Editing a nanobody against the addiction module toxin RelE

Target, RelE from unclassified Candidatus Peregrinibacteria: MMQILITRYFLQQAKKLKRKFPHLKEDLIKNLESFVPGNEIHIKKSIFKIRIKSQDLNKGKSGGLRSYVYLYQQKNLIIPICIYFKSEQESITEKVLDFHSKKTLEEIITKIAG

Starting nanobody, numbered sequentially along the chain: QVQLQESGGGLVMTGGSLRLSCAVSGRTSSVRDMAWFRQAPGKEREFVSGMILNFDLTYSADSVKDRFTISRDKTKNTVYLQMNSLKPEDTAVYYCAAIVGELGLYTKPASAYNYWGQGTQVTVSS

The predicted pose of the binder on its target:
Amino acid sequence: MMQILITRYFLQQAKKLKRKFPHLKEDLIKNLESFVPGNEIHIKKSIFKIRIKSQDLNKGKSGGLRSYVYLYQQKNLIIPICIYFKSEQESITEKVLDFHSKKTLEEIITKIAG
Amino acid sequence: QVQLQESGGGLVMTGGSLRLSCAVSGRTSSVRDMAWFRQAPGKEREFVSGMILNFDLTYSADSVKDRFTISRDKTKNTVYLQMNSLKPEDTAVYYCAAIVGELGLYTKPASAYNYWGQGTQVTVSS
Repeated sequence: MMQILITRYFLQQAKKLKRKFPHLKEDLIKNLESFVPGNEIHIKKSIFKIRIKSQDLNKGKSGGLRSYVYLYQQKNLIIPICIYFKSEQESITEKVLDFHSKKTLEEIITKIAG
Repeated sequence: QVQLQESGGGLVMTGGSLRLSCAVSGRTSSVRDMAWFRQAPGKEREFVSGMILNFDLTYSADSVKDRFTISRDKTKNTVYLQMNSLKPEDTAVYYCAAIVGELGLYTKPASAYNYWGQGTQVTVSS
């Protein structure tokens, strides 16, 4: 069974979207539960770009929410790195993704090891 | 250390309602996830409802999601399971469980949970 690890770093990002997307947390979990690596956009190493189907958007709005996730296949674990609303930007830069990835992994290593 | 104590179980008629409570004591600030499980005679313990405390996310097994609601009272360090529209198949011992740690974990397997209460019997009669 695939498990989902929610970091404080990711939670802070998600909270900024809560007003516009009150069902964000439910939608995120539903989309991650159905995650299949071969069906998603592979970015680099173990990082994938996921389209989040939002019940808070009209069907005619294709902009949707996007999330980048780290996949730890050996532990059946998915770790969301960041989340954003596509209609304002198509994707984030590699530098911004690397920053989010670093902050996410630092939190995990520090807190799981401790 | 964390200790969990369930209460609120009992006998109820089909279609009735019952609210279970799980009092959390000890190092309560270290608890990140809470869940309710249940076990009927001769069956494996199964996931009922869970909550990621620092994410305010609740989730439930498909068989109960329209009838059972997990919630908490932060001021009392208590987690609840509101059970409505009860059926005889809901008859089981209900257990409160917790995960202690630093990060929130969305998970359903019982093996992921560190701490367990003693259980409280719920019996739904025809």

No binding measurements enter this account, and every structure and outcome is a prediction.

Step 1 makes two edits to the starting nanobody, the first template: L to N at position 57 in CDR2 and G to I at position 104 in CDR3. L57 rests against target K25 and I29, while G104 shares a backbone hydrogen bond with target I6. The variant is far inferior by the score. It has no reliably modelled pose, and the effects of the two edits cannot be separated.

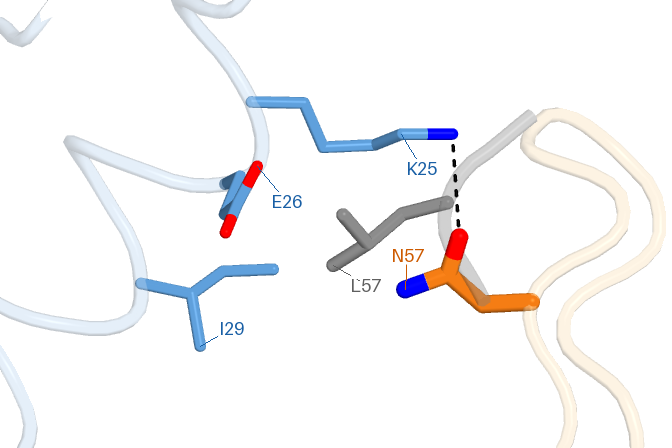
L to N at position 57 with target K25, E26 and I29, the old side chain in gray, the new in orange and the target residues in blue. Dashes in these pictures mark polar contacts in a single prediction; the text counts only contacts that most of the models share.

Step 2 tries Y to R at position 106 in CDR3. Y106 pairs its backbone with target I4, lies against target I4, I29 and E33, and hydrogen bonds to that glutamate. By the score, the result is far inferior. No dependable complex emerges. Arginine could in principle pair with the glutamate, but it probably cannot replace the ring's fit against the two isoleucines.

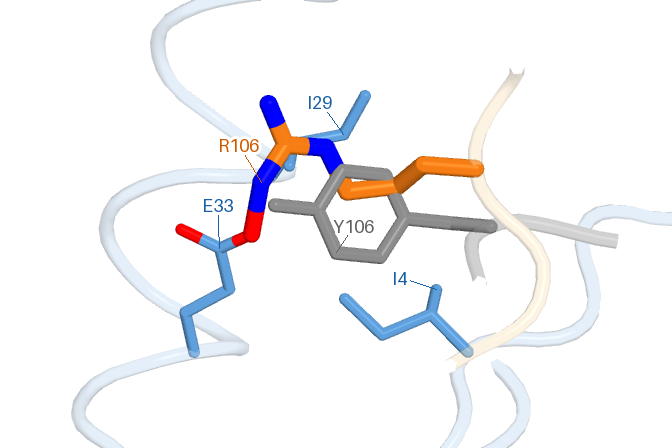
Y to R at position 106, with target I4, I29 and E33.

Step 3 is E to K at position 102 in CDR3, where the glutamate leans on target K111. This design is inferior by the score. Its placement is uncertain, though a positive charge beside a target lysine is a plausible cost.

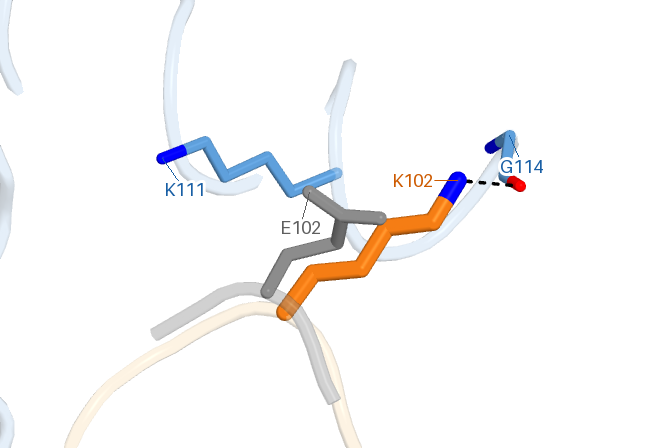
E to K at position 102, with target K111 and G114.

Step 4 changes G to V at position 104, the residue whose backbone bonds to target I6. The score rates it inferior, and no clear pose results. A branched side chain may be awkward among the template's present neighbours, but there are no contacts to confirm this.

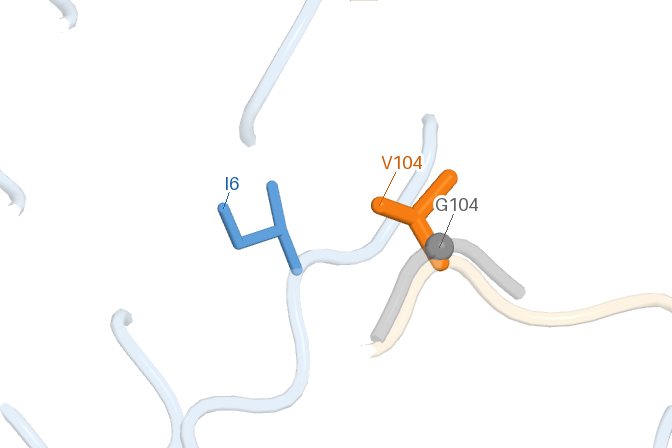
G to V at position 104, with target I6.

Step 5 combines E to T at position 102 with L to R at position 105, both in CDR3. E102 touches target K111, and L105 touches target L5. The pair is far inferior by the score and cannot be placed with confidence. Losing the negative charge, losing the contact between leucines, or both could be responsible.

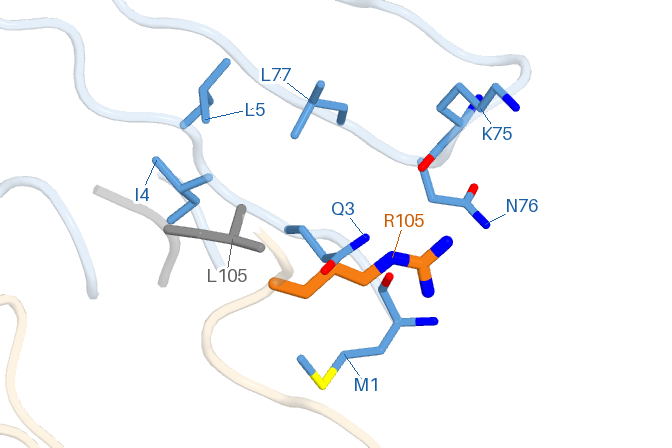
L to R at position 105, overlaid on the template's pose, with target Q3, L5 and L77.

Step 6 makes the edit L to M at position 103 in CDR3. The leucine sits among target L5, E107, I108 and K111. The variant is superior by the score and becomes the template. M103 keeps target L5, I108 and K111, and touches T7 in place of E107. Its longer, unbranched chain probably adapts better to this patch between strand and helix while staying hydrophobic.

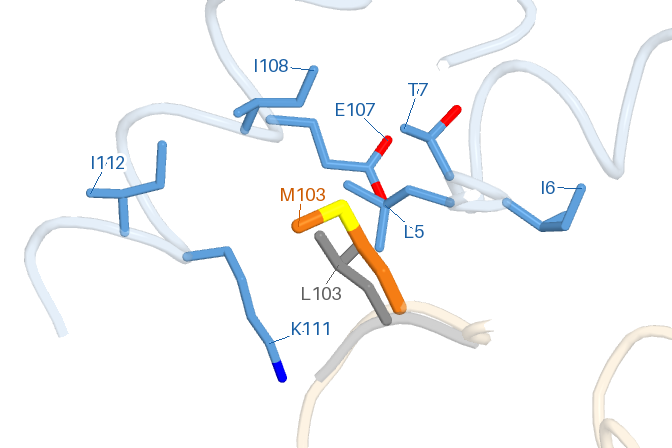
L to M at position 103, with target L5, T7, E107, I108 and K111.

Step 7 tests K to I at position 108, a CDR3 residue lying against target M1. It comes out far inferior by the score, without a trustworthy pose. The site may prefer a flexible, polar side chain, although the contact with the methionine hardly explains so large a drop.

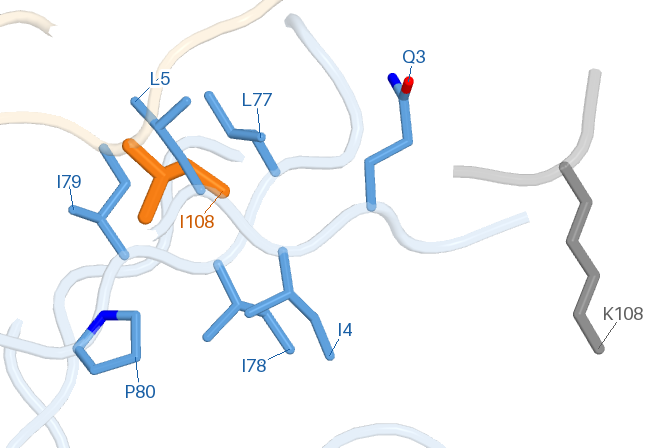
K to I at position 108, overlaid on the template's pose, with target Q3, I4, L5 and L77.

Step 8 is M to D at position 103, where methionine meets target L5, T7, I108 and K111. By the score this is far inferior. The model settles on no firm arrangement. A short, charged side chain is probably costly to bury against leucine and isoleucine, even with a lysine nearby.

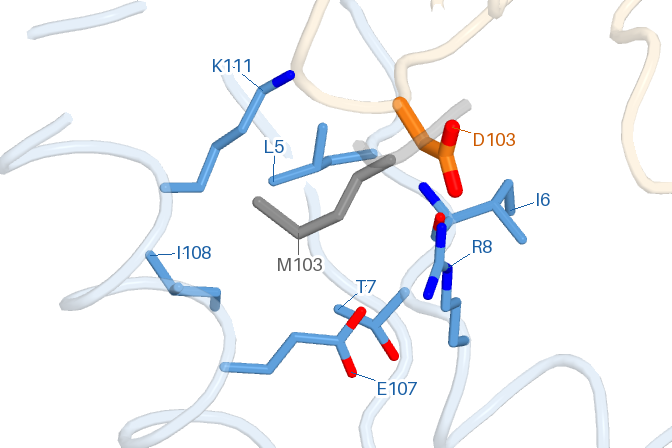
M to D at position 103, overlaid on the template's pose, with target L5, T7, I108 and K111.

Step 9 changes L to G at position 105, whose side chain rests on target L5. The design is far inferior by the score, and its pose is unresolved. Glycine offers no side chain for hydrophobic contact and may also loosen the loop between the backbone bonds made by binder positions 104 and 106.

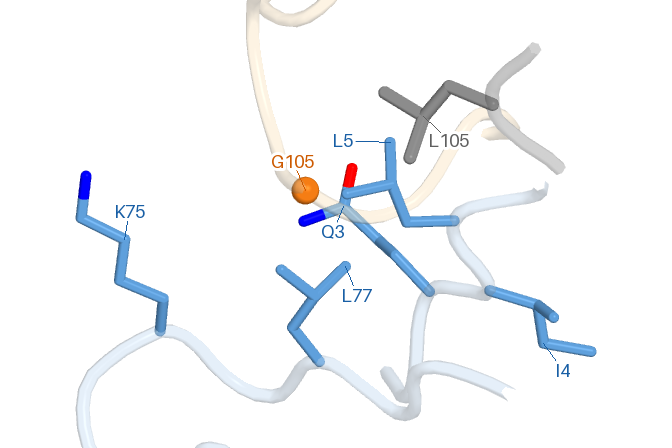
L to G at position 105, overlaid on the template's pose, with target Q3, L5 and L77.

Step 10 tries D to E at position 56 in CDR2, where aspartate only grazes target K25. The two designs are about level by the score, so the template stays. The longer E56 forms a salt bridge with target K18, while binder F55 loses contact with target L28. The gain and loss may cancel.

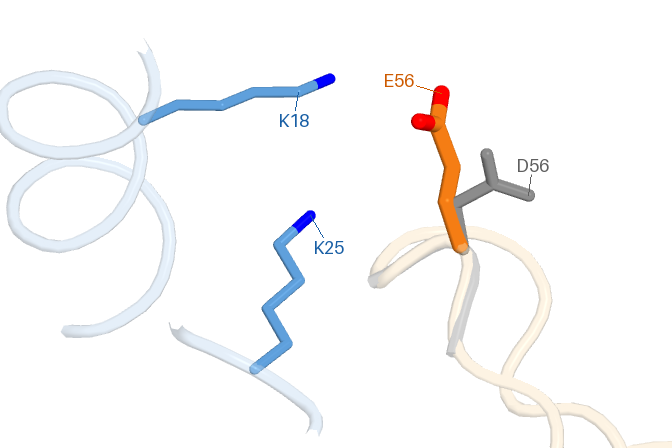
D to E at position 56, with target K18 and K25.

Step 11 pairs E to Q at position 102 with G to F at position 104. E102 lies against target K111, and G104 bonds to the backbone of target I6. The score places the variant far inferior to the template. No convincing pose is found. The bulky ring may crowd the backbone pairing, and the missing charge may also matter.

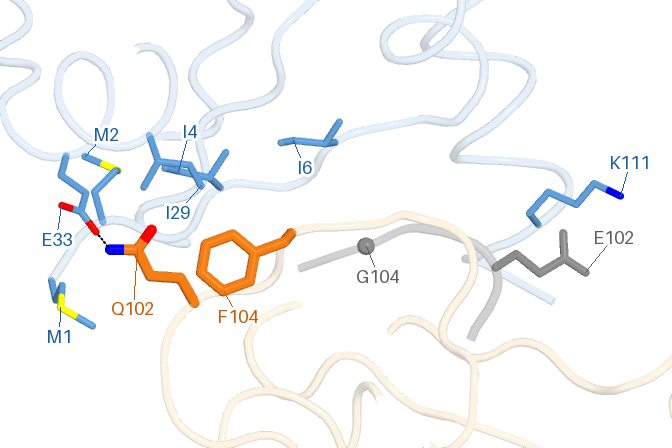
G to F at position 104 and E to Q at position 102, with target I4, I6, I29 and K111.

Step 12 is P to A at position 109 in CDR3, where proline touches target M1. This variant is superior by the score, and the edit is carried forward. A109 has no lasting contact with the target, so the contacts do not explain the gain. Releasing proline's backbone constraint may help the preceding residues settle.

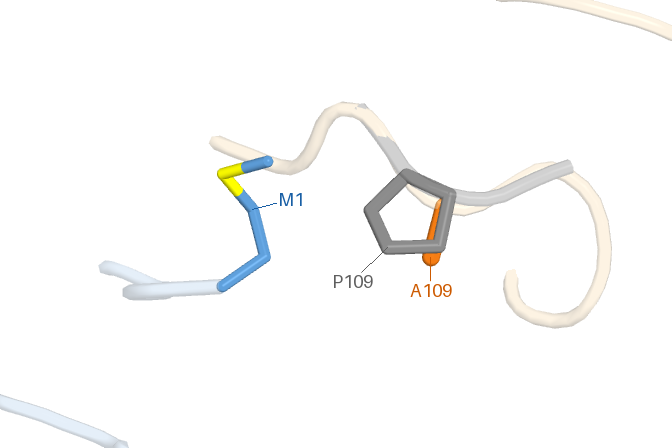
P to A at position 109, with target M1.

Step 13 joins I to L at position 52 in CDR2 with G to V at position 104. I52 only brushes target I6, the backbone partner of G104. Together the edits are superior by the score, and both enter the template. L52 rests on target I29, and V104 keeps the backbone bond. Binder F55 also reaches target I29, the backbone hydrogen bond to target K25 passes from binder F55 to N54, and binder L57 leaves that lysine. Valine alone is inferior in step 4, so its effect seems to depend on its surroundings, which now include L52, M103 and A109.

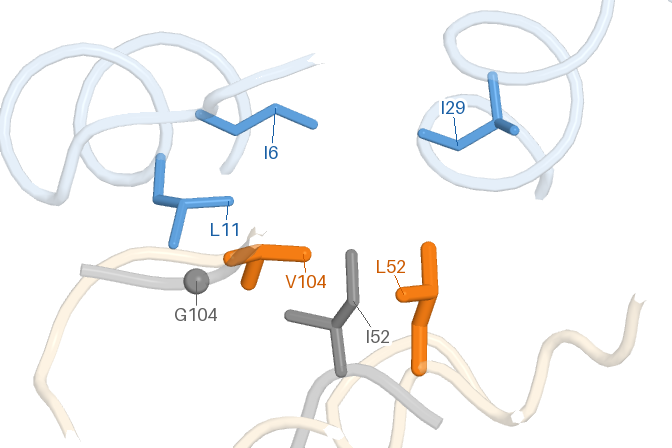
G to V at position 104 and I to L at position 52, with target I6, L11 and I29.

Step 14 makes the edits M to F at position 103 and L to R at position 105. M103 touches target L5, T7, I108 and K111, and L105 also touches target L5. The outcome is far inferior by the score. F103 keeps those partners and adds target E107, while R105 leaves target L5 to hydrogen bond with target Q3. Among other shifts, binder T107 loses its own bond to that glutamine, L52 loses target I29, and K108 gains a salt bridge with target E33. Steps 5 and 9 cast suspicion on the loss of L105, but neither edit is isolated here.

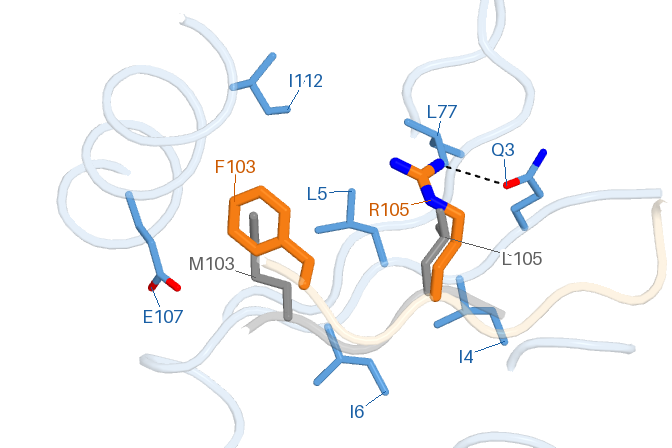
M to F at position 103 and L to R at position 105, with target Q3, L5 and E107.

Step 15 applies E to K at position 102 to the current template, in which E102 touches target K111 and forms salt bridges with target R8 and K111. By the score it is inferior. K102 still touches the target lysine, but both bridges are gone. Elsewhere, binder K108 pairs with target E33 and L52 leaves target I29. As in step 3, a positive charge probably suits this basic patch poorly.

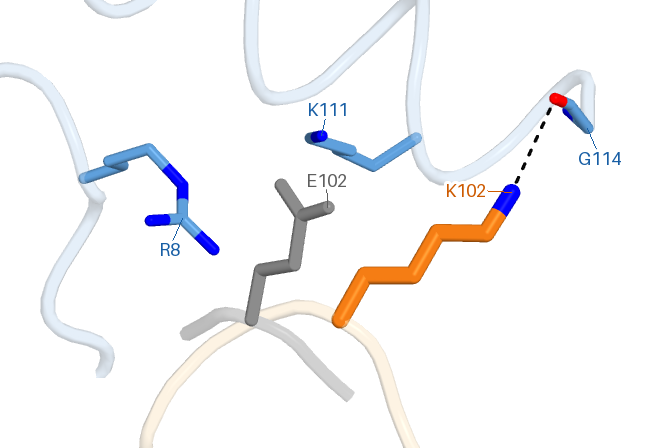
E to K at position 102, with target R8, K111 and G114.

Step 16 combines V to T at position 31 in CDR1 with N to E at position 54 in CDR2. V31 has no regular target partner, and N54 makes a backbone hydrogen bond to target K25. The combination proves superior by the score and becomes the template. T31 stays out of steady contact, while E54 forms a salt bridge with target R8. That arginine also gains a backbone hydrogen bond from binder E102 and lies near the like charge of binder R32. The new bridge is a plausible benefit, though neither edit is tested alone.

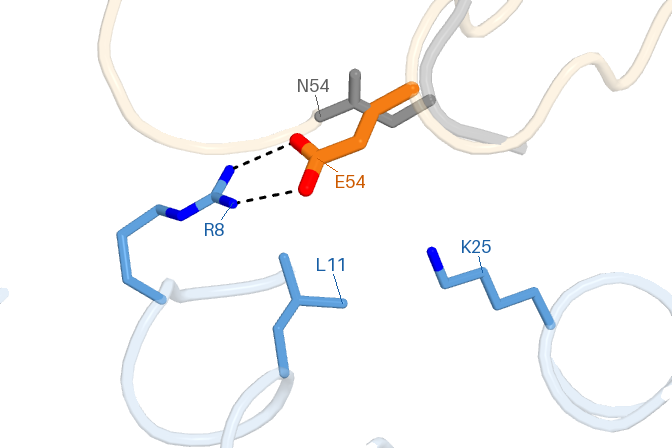
N to E at position 54, with target R8, L11 and K25.

Step 17 tries Y to I at position 106. The tyrosine contacts target I4, I29 and E33, with hydrogen bonds to the I4 backbone and to E33. The score marks the variant far inferior, and no secure pose is obtained. Taken with step 2, this suggests that neither hydrophobicity nor hydrogen bonding alone replaces a ring bearing a hydroxyl.

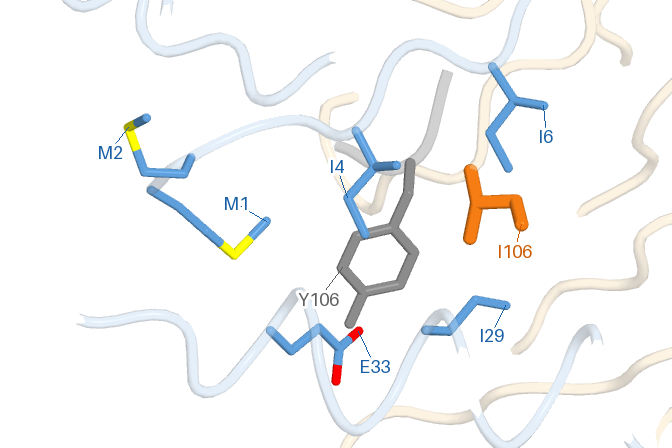
Y to I at position 106, with target I4, I6, I29 and E33.

Step 18 is T to P at position 107 in CDR3, where threonine touches and hydrogen bonds to target Q3. The design is far inferior by the score. The nanobody adopts a different pose, with P107 against target I109. Proline lacks both the hydroxyl and a backbone NH, and probably distorts the stretch that runs along the target strand.

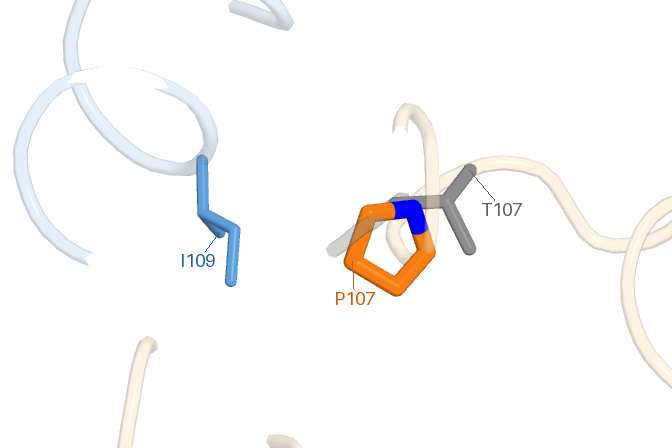
T to P at position 107, with the earlier binder overlaid on the new pose and target I109 drawn.

The best design is the template from step 16, far superior to the start by the score and with a confidently predicted interface. It carries T31, L52, E54, M103, V104 and A109.

Final nanobody: QVQLQESGGGLVMTGGSLRLSCAVSGRTSSTRDMAWFRQAPGKEREFVSGMLLEFDLTYSADSVKDRFTISRDKTKNTVYLQMNSLKPEDTAVYYCAAIVGEMVLYTKAASAYNYWGQGTQVTVSS

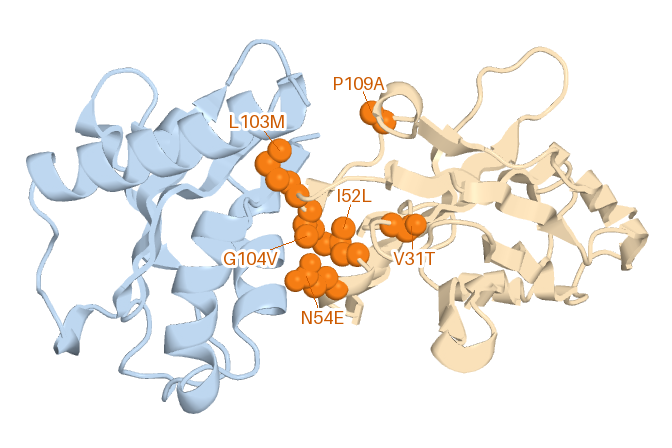
The whole final complex, with the target in pale blue, the binder in pale orange and side chains that differ from the start as orange spheres.

The predictions favor a CDR3 that runs along the target strand from Q3 to I6, with binder positions 104 and 106 supplying backbone hydrogen bonds. Around these they favor a flexible hydrophobic side chain at 103 for target L5 and I108, leucine at 105 for target L5, tyrosine at 106 for target I4, I29 and E33, threonine at 107 for target Q3, and lysine at 108 followed by alanine. In CDR2, hydrophobic L52, F55 and L57 gather around target I29. Glutamates at binder positions 54 and 102 suit the basic patch of target R8 and K111.

The predictions disfavor lysine at 102, aspartate at 103, loss of L105 or Y106, proline at 107 and isoleucine at 108. Position 104 calls for care: valine is accepted only alongside other edits, and larger side chains appear only in paired edits that are far inferior by the score.